# Fitting a nanobody to the helical face of a DUF465 protein

The surface this nanobody covers is almost entirely helical. It belongs to a DUF465 domain-containing protein from Alteromonadales, and it mixes hydrophobic side chains with amides, lysines and glutamates, with a short stretch of loop at one edge.

Target sequence: MTIEKHDLLHEFPDHHHTIRHLKMHDNHFAKLFNQYNELDQEVRHIEEGITAKSDEYLETCKKVRVKLKDELFGMIKQTEATL

Starting nanobody: QVQLQESGGGLVQAGGSLRLSCAASGNIISDNTAGWYRQAPGKERELVAGIFINGATLYADSVKGRFTISRDNAKNTVYLQMNSLKPEDTAVYYCAVITENSTLFSPGEAYWGQGTQVTVSS

Residues are numbered sequentially along each chain, not by an antibody scheme. One helical stretch of the target presents H28, K31, L32, N34, Q35, E38, L39 and E42, and another presents Y57, T60, C61, V64 and L68. Target S54 lies in the loop between them.

All structures and binding effects here are computed predictions, not laboratory measurements. Each mutant of the binder is built on, and compared with, the best design so far, called the baseline.

## 1. F52M

The F52M variant of the binder loses predicted affinity. In CDR2, F52 rests against target L39 and V64, whereas methionine keeps only V64. The salt bridge from binder D31 to target K31 also disappears. A flexible chain probably fills this hydrophobic patch less well than a broad ring, and F52 stays.

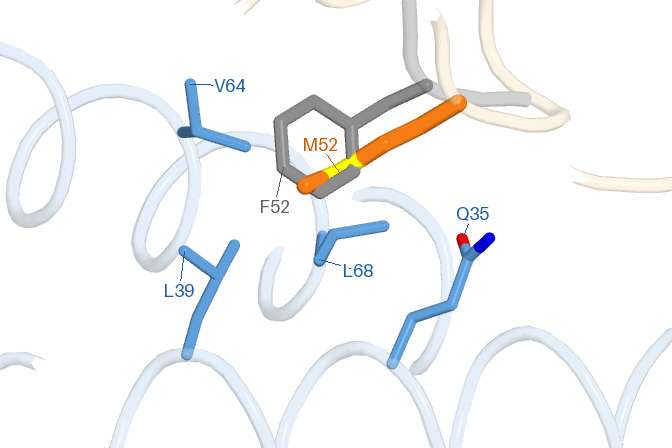
F52M with target Q35, L39, V64 and L68; close-ups show the old side chain in gray, the new one in orange and target residues in blue. These views use one predicted model apiece and draw its polar contacts as dashes; the text goes by what most predictions agree on, which may be fewer bonds.

## 2. F105I

With F105I, the binder is predicted to hold the target more firmly. In CDR3, phenylalanine lies against target L39 and E42. Isoleucine trades L39 for E38 and makes a backbone hydrogen bond to that glutamate. Binder T103 also gains a hydrogen bond to target E38 and contact with N34.

Elsewhere, binder I53 shifts from target L32 to H28, and binder D31 loses its hydrogen bond to that histidine. The smaller side chain may let CDR3 settle around target E38. F105I enters the baseline.

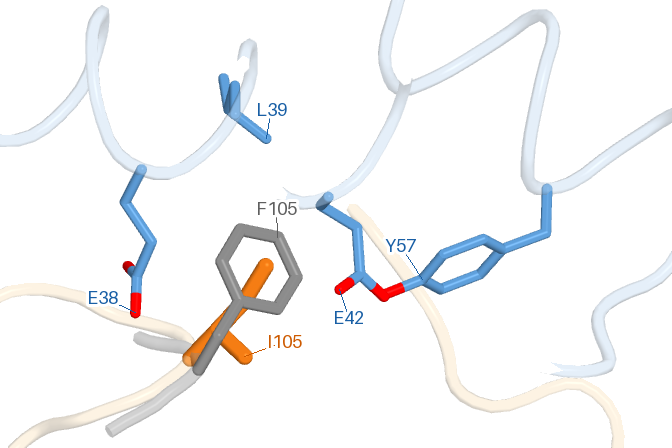
F105I with target E38, L39, E42 and Y57.

## 3. N101G

Modelled binding after N101G moves sharply downward. This CDR3 asparagine only grazes target N34, and glycine makes no lasting contact. The larger changes are indirect: binder E100 loses its backbone hydrogen bond to target N34, binder T103 its hydrogen bond to target E38, and binder D61 its packing against target S54. Glycine's flexibility may unsettle the loop in this particular sequence context. The baseline is unchanged.

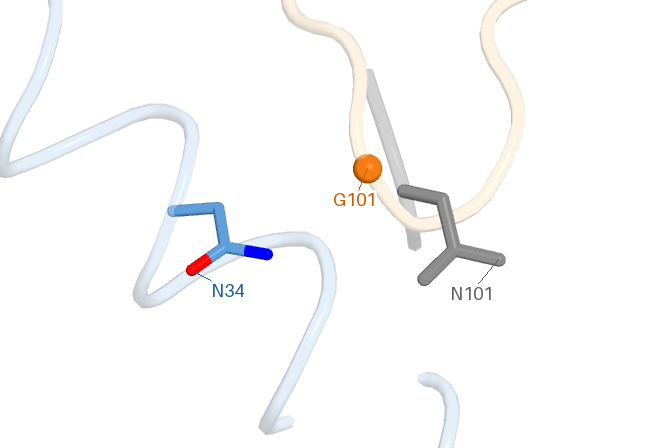
N101G beside target N34.

## 4. S102R

Should S102R be made, recognition of the target is predicted to deteriorate. Serine in CDR3 brushes target N34, while arginine finds no stable partner. Binder I53 leaves target H28, binder T103 leaves target N34, and binder S106 loses a backbone hydrogen bond to target E38. The cost seems to come from disturbing the present loop arrangement, so it need not apply to arginine generally. Serine stays.

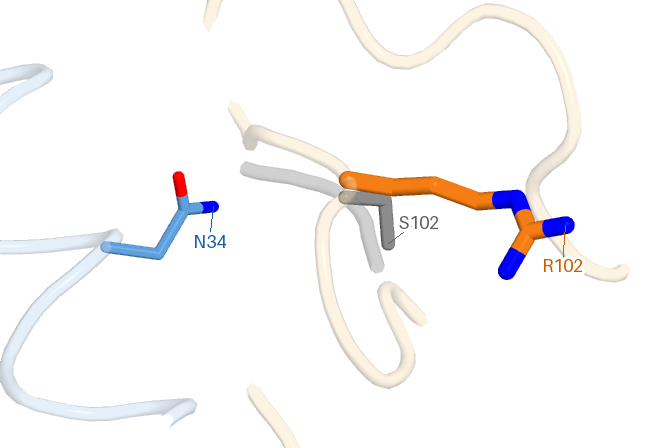
S102R beside target N34.

## 5. T99I+E100Y+L104F

T99I+E100Y+L104F is expected to lower affinity for the target. All three mutations lie in CDR3, where position 99 remains at the fringe of target K31. Binder E100 and L104 make backbone hydrogen bonds to target N34 and E38 respectively, and neither aromatic replacement holds a contact. Binder I105 also loses its bond to target E38.

Gains elsewhere, including binder T33 against target Q35, do not compensate. Bulky rings may displace the backbone, though no single mutation can be blamed. None is kept.

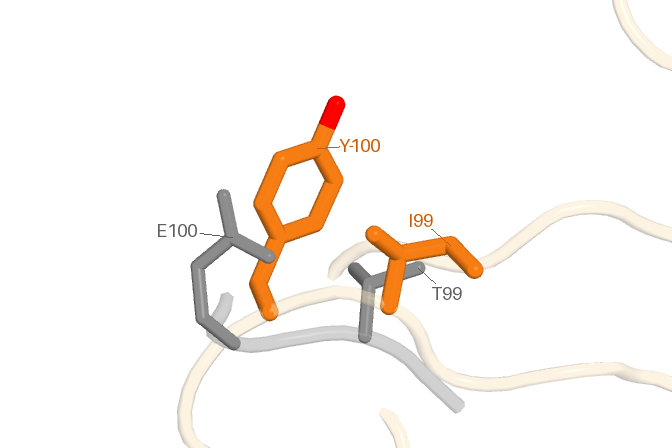
E100Y and T99I, with the old binder laid onto the new pose.

## 6. T103P

For the T103P variant, predicted affinity falls steeply. This CDR3 threonine sits against target N34 and E38 and hydrogen-bonds to the latter. With proline, the binder cannot be placed reliably on the target, so there are no new contacts to read. Proline removes the hydroxyl and the backbone NH and restricts the loop's shape, any of which could matter. The mutant is dropped.

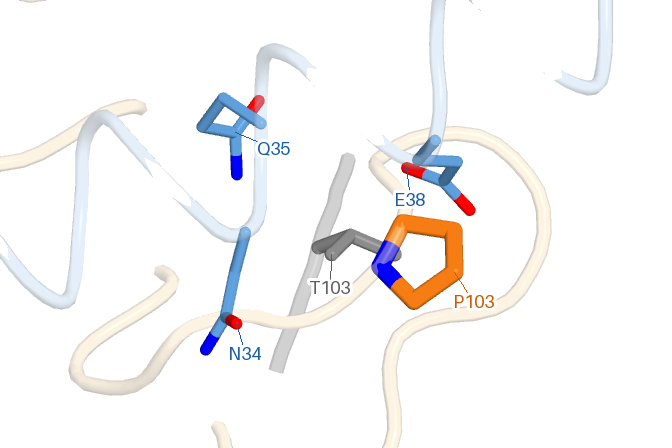
T103P laid onto the earlier design's pose, with target N34, Q35 and E38.

## 7. F52G

The F52G variant loses a great deal of predicted affinity. In the baseline, the ring spans target Q35, L39 and V64; with glycine, no trustworthy bound arrangement emerges. Together with F52M, this suggests that the ring is an anchor, which methionine replaces in part and glycine not at all. F52 is retained.

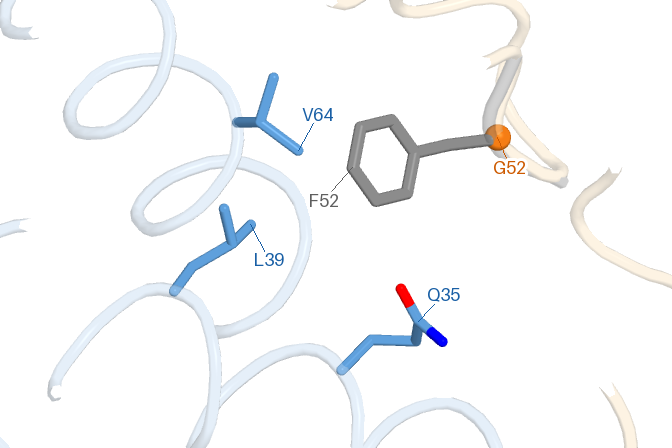
F52G laid onto the earlier design's pose, with target Q35, L39 and V64.

## 8. D31W+T103R+L104N

With D31W+T103R+L104N, the binder is modelled as holding the target far less firmly. In the baseline, D31 in CDR1 makes a backbone hydrogen bond to target K31, while binder T103 and L104 both hydrogen-bond to target E38. The mutant has no dependable placement. Large side chains entering two contact loops at once may spoil the fit, but their effects cannot be separated. The baseline stands.

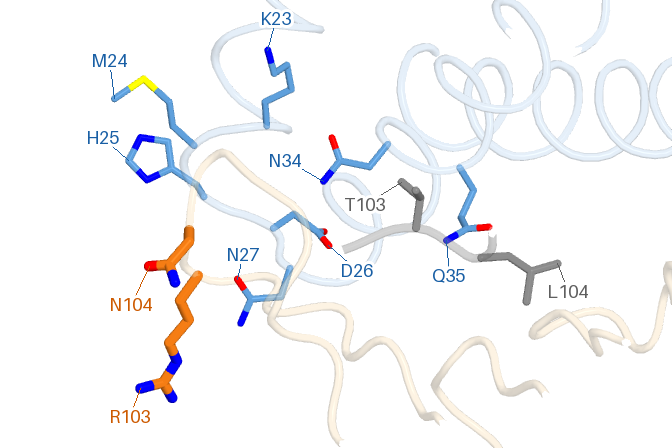
T103R and L104N laid onto the earlier design's pose, with target residues including N27, N34 and Q35.

## 9. T99N

Computed binding after T99N moves neither clearly up nor down. Threonine and asparagine both merely skim target K31, which fits a peripheral role for this CDR3 position. Binder D31 loses its backbone hydrogen bond to that lysine without evident cost. The mutation is not carried forward.

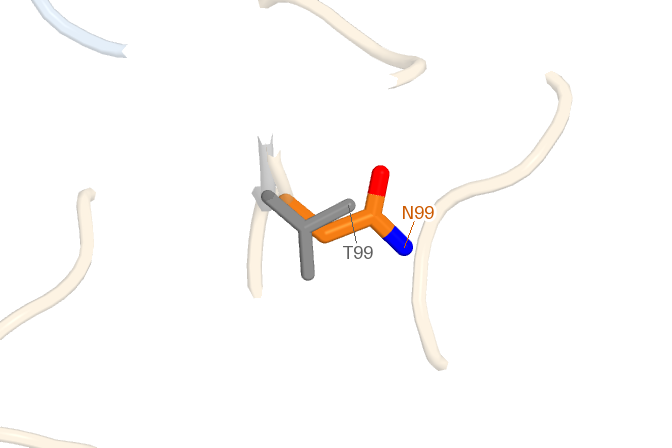
T99N in the binder's CDR3.

## 10. T33A

Should T33A be made, recognition of the target is expected to improve. This CDR1 position hardly touches target Q35 before or after, but other binder residues respond. Binder D31 regains its hydrogen bond to target H28, and binder I53 gains contact with target L32 and a backbone hydrogen bond to Q35.

In exchange, binder T103 leaves target N34, and binder S106 loses its bond to target E38. Trimming a branched side chain may give CDR1 and CDR2 room to seat better. T33A joins the baseline.

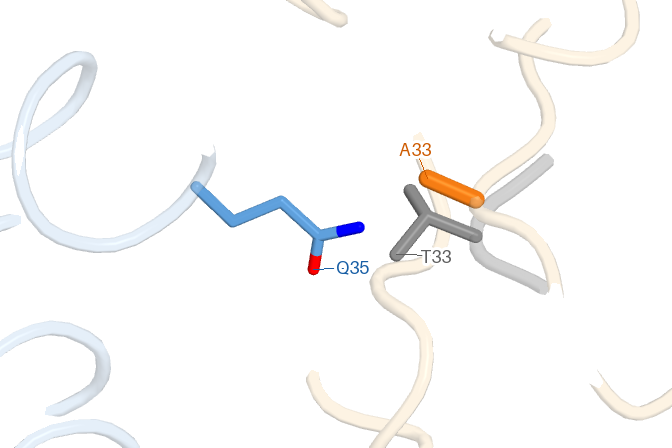
T33A beside target Q35.

## 11. S102R

On this baseline, S102R is expected to leave affinity essentially intact. Neither serine nor arginine now holds a target contact. The binder T103 and S106 contacts that arginine disrupts in mutant 4 are already absent, which may explain why the same mutation is now tolerated. Serine is kept.

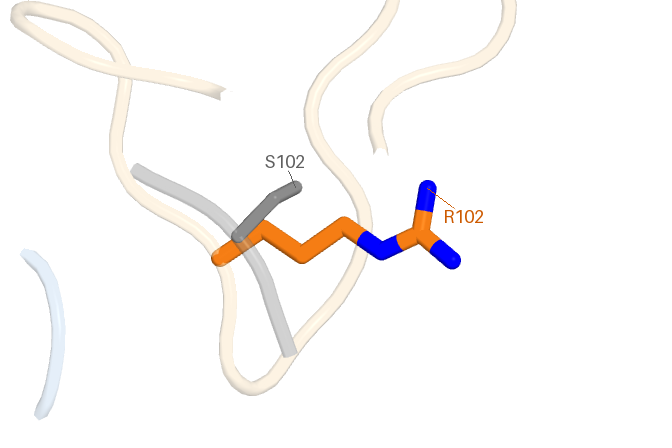
S102R in the binder's CDR3.

## 12. Y59G+N101G+T103H

For the Y59G+N101G+T103H variant, predicted affinity rises. Position 59 in CDR2 stays in marginal contact with target Y57, and binder position 101 has no steady partner either way. Histidine at 103 keeps the packing against target E38 and adds a hydrogen bond to N34. Binder S106 recovers its backbone bond to target E38, and binder N54 reaches target L68.

Histidine is a plausible contributor, although this mutant does not isolate it. Notice that N101G, very costly alone in mutant 3, is accommodated in this new context. All three mutations are carried forward.

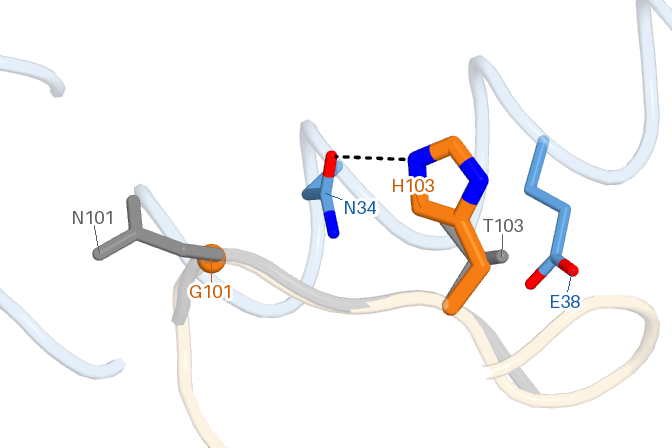
T103H and N101G with target N34 and E38.

## 13. N32K

The N32K variant loses modelled affinity. In CDR1, N32 hydrogen-bonds to target K31. Lysine gives up that bond and places a positive charge close to another, so repulsion probably adds to the loss. N32 stays.

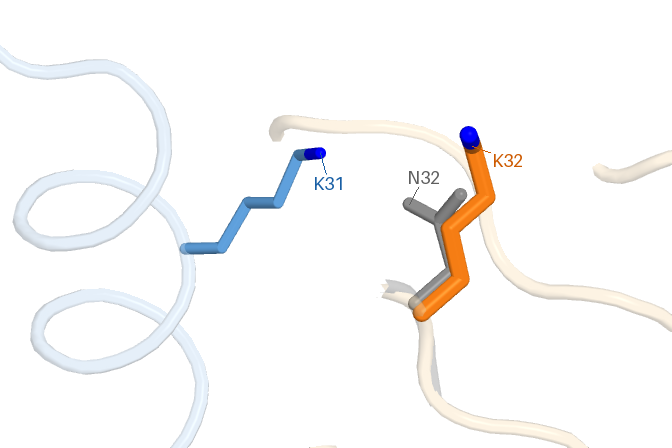
N32K beside target K31.

## 14. A56S+S102R+H103T

With A56S+S102R+H103T, the binder is predicted to hold the target less firmly. Position 56 in CDR2 still meets target V64, and binder position 102 keeps the backbone hydrogen bond it now makes to target N34. Threonine at 103 touches target E38 but lacks histidine's bond to N34, and binder S106 loses its bond to target E38. The contacts point toward H103T without proving it responsible. None of the three is kept.

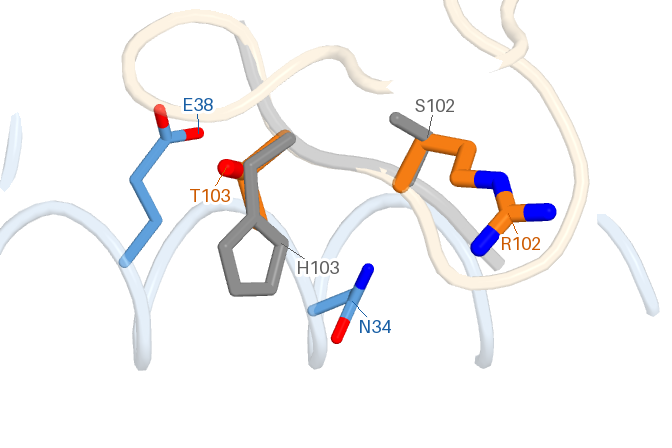
H103T and S102R with target N34 and E38.

## 15. A56S

Modelled binding after A56S alone stays about where it is. Alanine and serine are both small, and both fit against target V64. This makes A56S an unlikely sole cause of the previous loss. The baseline keeps alanine.

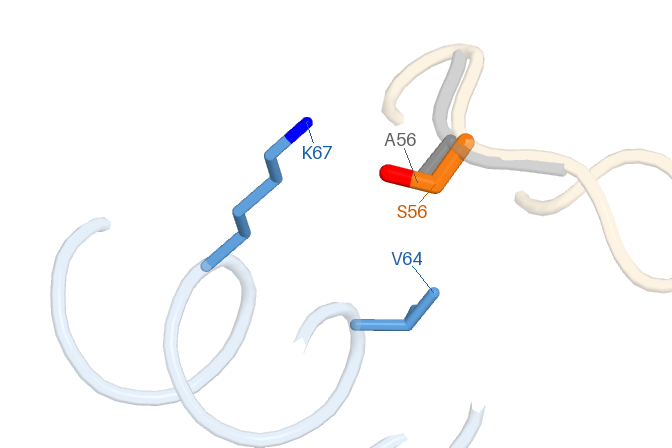
A56S with target V64 and K67.

## 16. L104I

Should L104I be made, predicted recognition continues largely unaltered. Both isomers support the backbone hydrogen bond from CDR3 to target E38. Isoleucine also leans on target Q35, a reminder that an added contact need not bring a gain. Leucine remains.

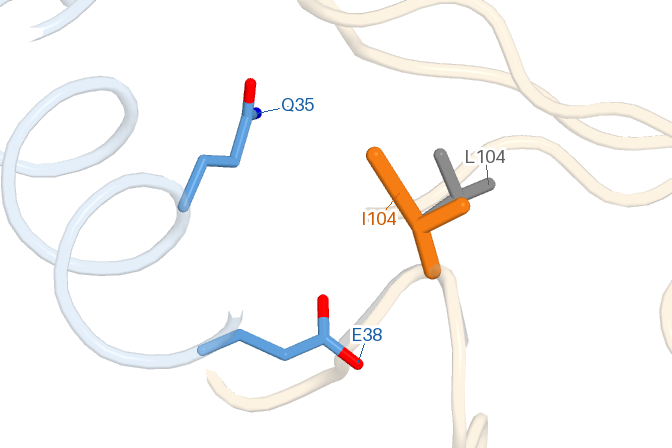
L104I with target Q35 and E38.

## 17. N32Y+I53V+H103Y

N32Y+I53V+H103Y is expected to lower affinity. The tyrosines at binder positions 32 and 103 offer only packing in place of hydrogen bonds to target K31 and N34. The shorter valine in CDR2 no longer reaches target H28. Binder D31 also loses its hydrogen bond to target H28 and its salt bridge with K31. Lost polar pairing is a likely cause, though each mutation's share is unknown. The mutant is set aside.

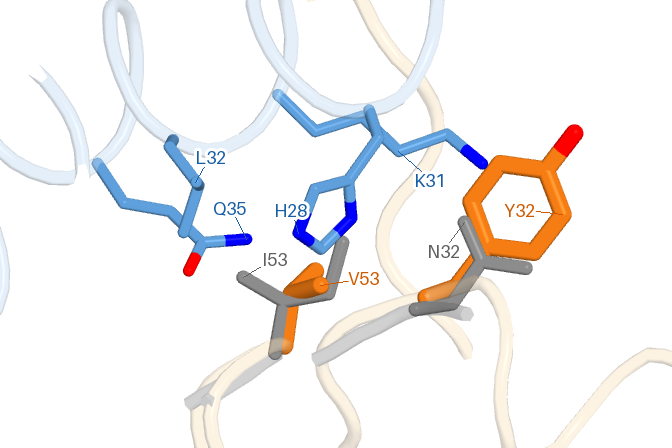
I53V and N32Y with target H28, K31, L32 and Q35.

## The resulting design and what the target wants

The best design is mutant 12, which carries T33A+Y59G+N101G+T103H+F105I. It is predicted to bind far better than the start, and its interface is modelled with confidence.

Final nanobody: QVQLQESGGGLVQAGGSLRLSCAASGNIISDNAAGWYRQAPGKERELVAGIFINGATLGADSVKGRFTISRDNAKNTVYLQMNSLKPEDTAVYYCAVITEGSHLISPGEAYWGQGTQVTVSS

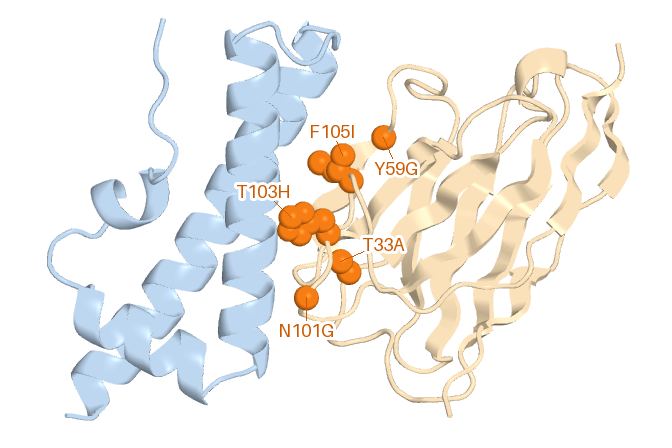
The whole final complex, with the target in pale blue, the binder in pale orange and side chains that differ from the start as orange spheres.

The predictions favor a hydrophobic CDR2, with an aromatic F52 over target Q35, L39 and V64, and I53 reaching target H28 and L32. Alanine and serine both suit binder position 56. Binder L58 covers target Y57, T60 and C61, and framework D61 hydrogen-bonds to target S54, though neither is tested by mutation.

In CDR1, they favor acidic or neutral polar partners for target H28 and K31, supplied by binder D31 and N32, followed by a small alanine at 33. In CDR3, they favor a loop whose backbone can hydrogen-bond to target N34 and E38, with histidine at 103, leucine or isoleucine at 104, and isoleucine over phenylalanine at 105.

They disfavor removing the ring at binder position 52, a positive charge at 32 and proline at 103, and combinations that put bulky aromatics at hydrogen-bonding positions also fare poorly. Glycine at 101 and arginine at 102 depend on their surroundings, so each needs judging afresh when the baseline changes.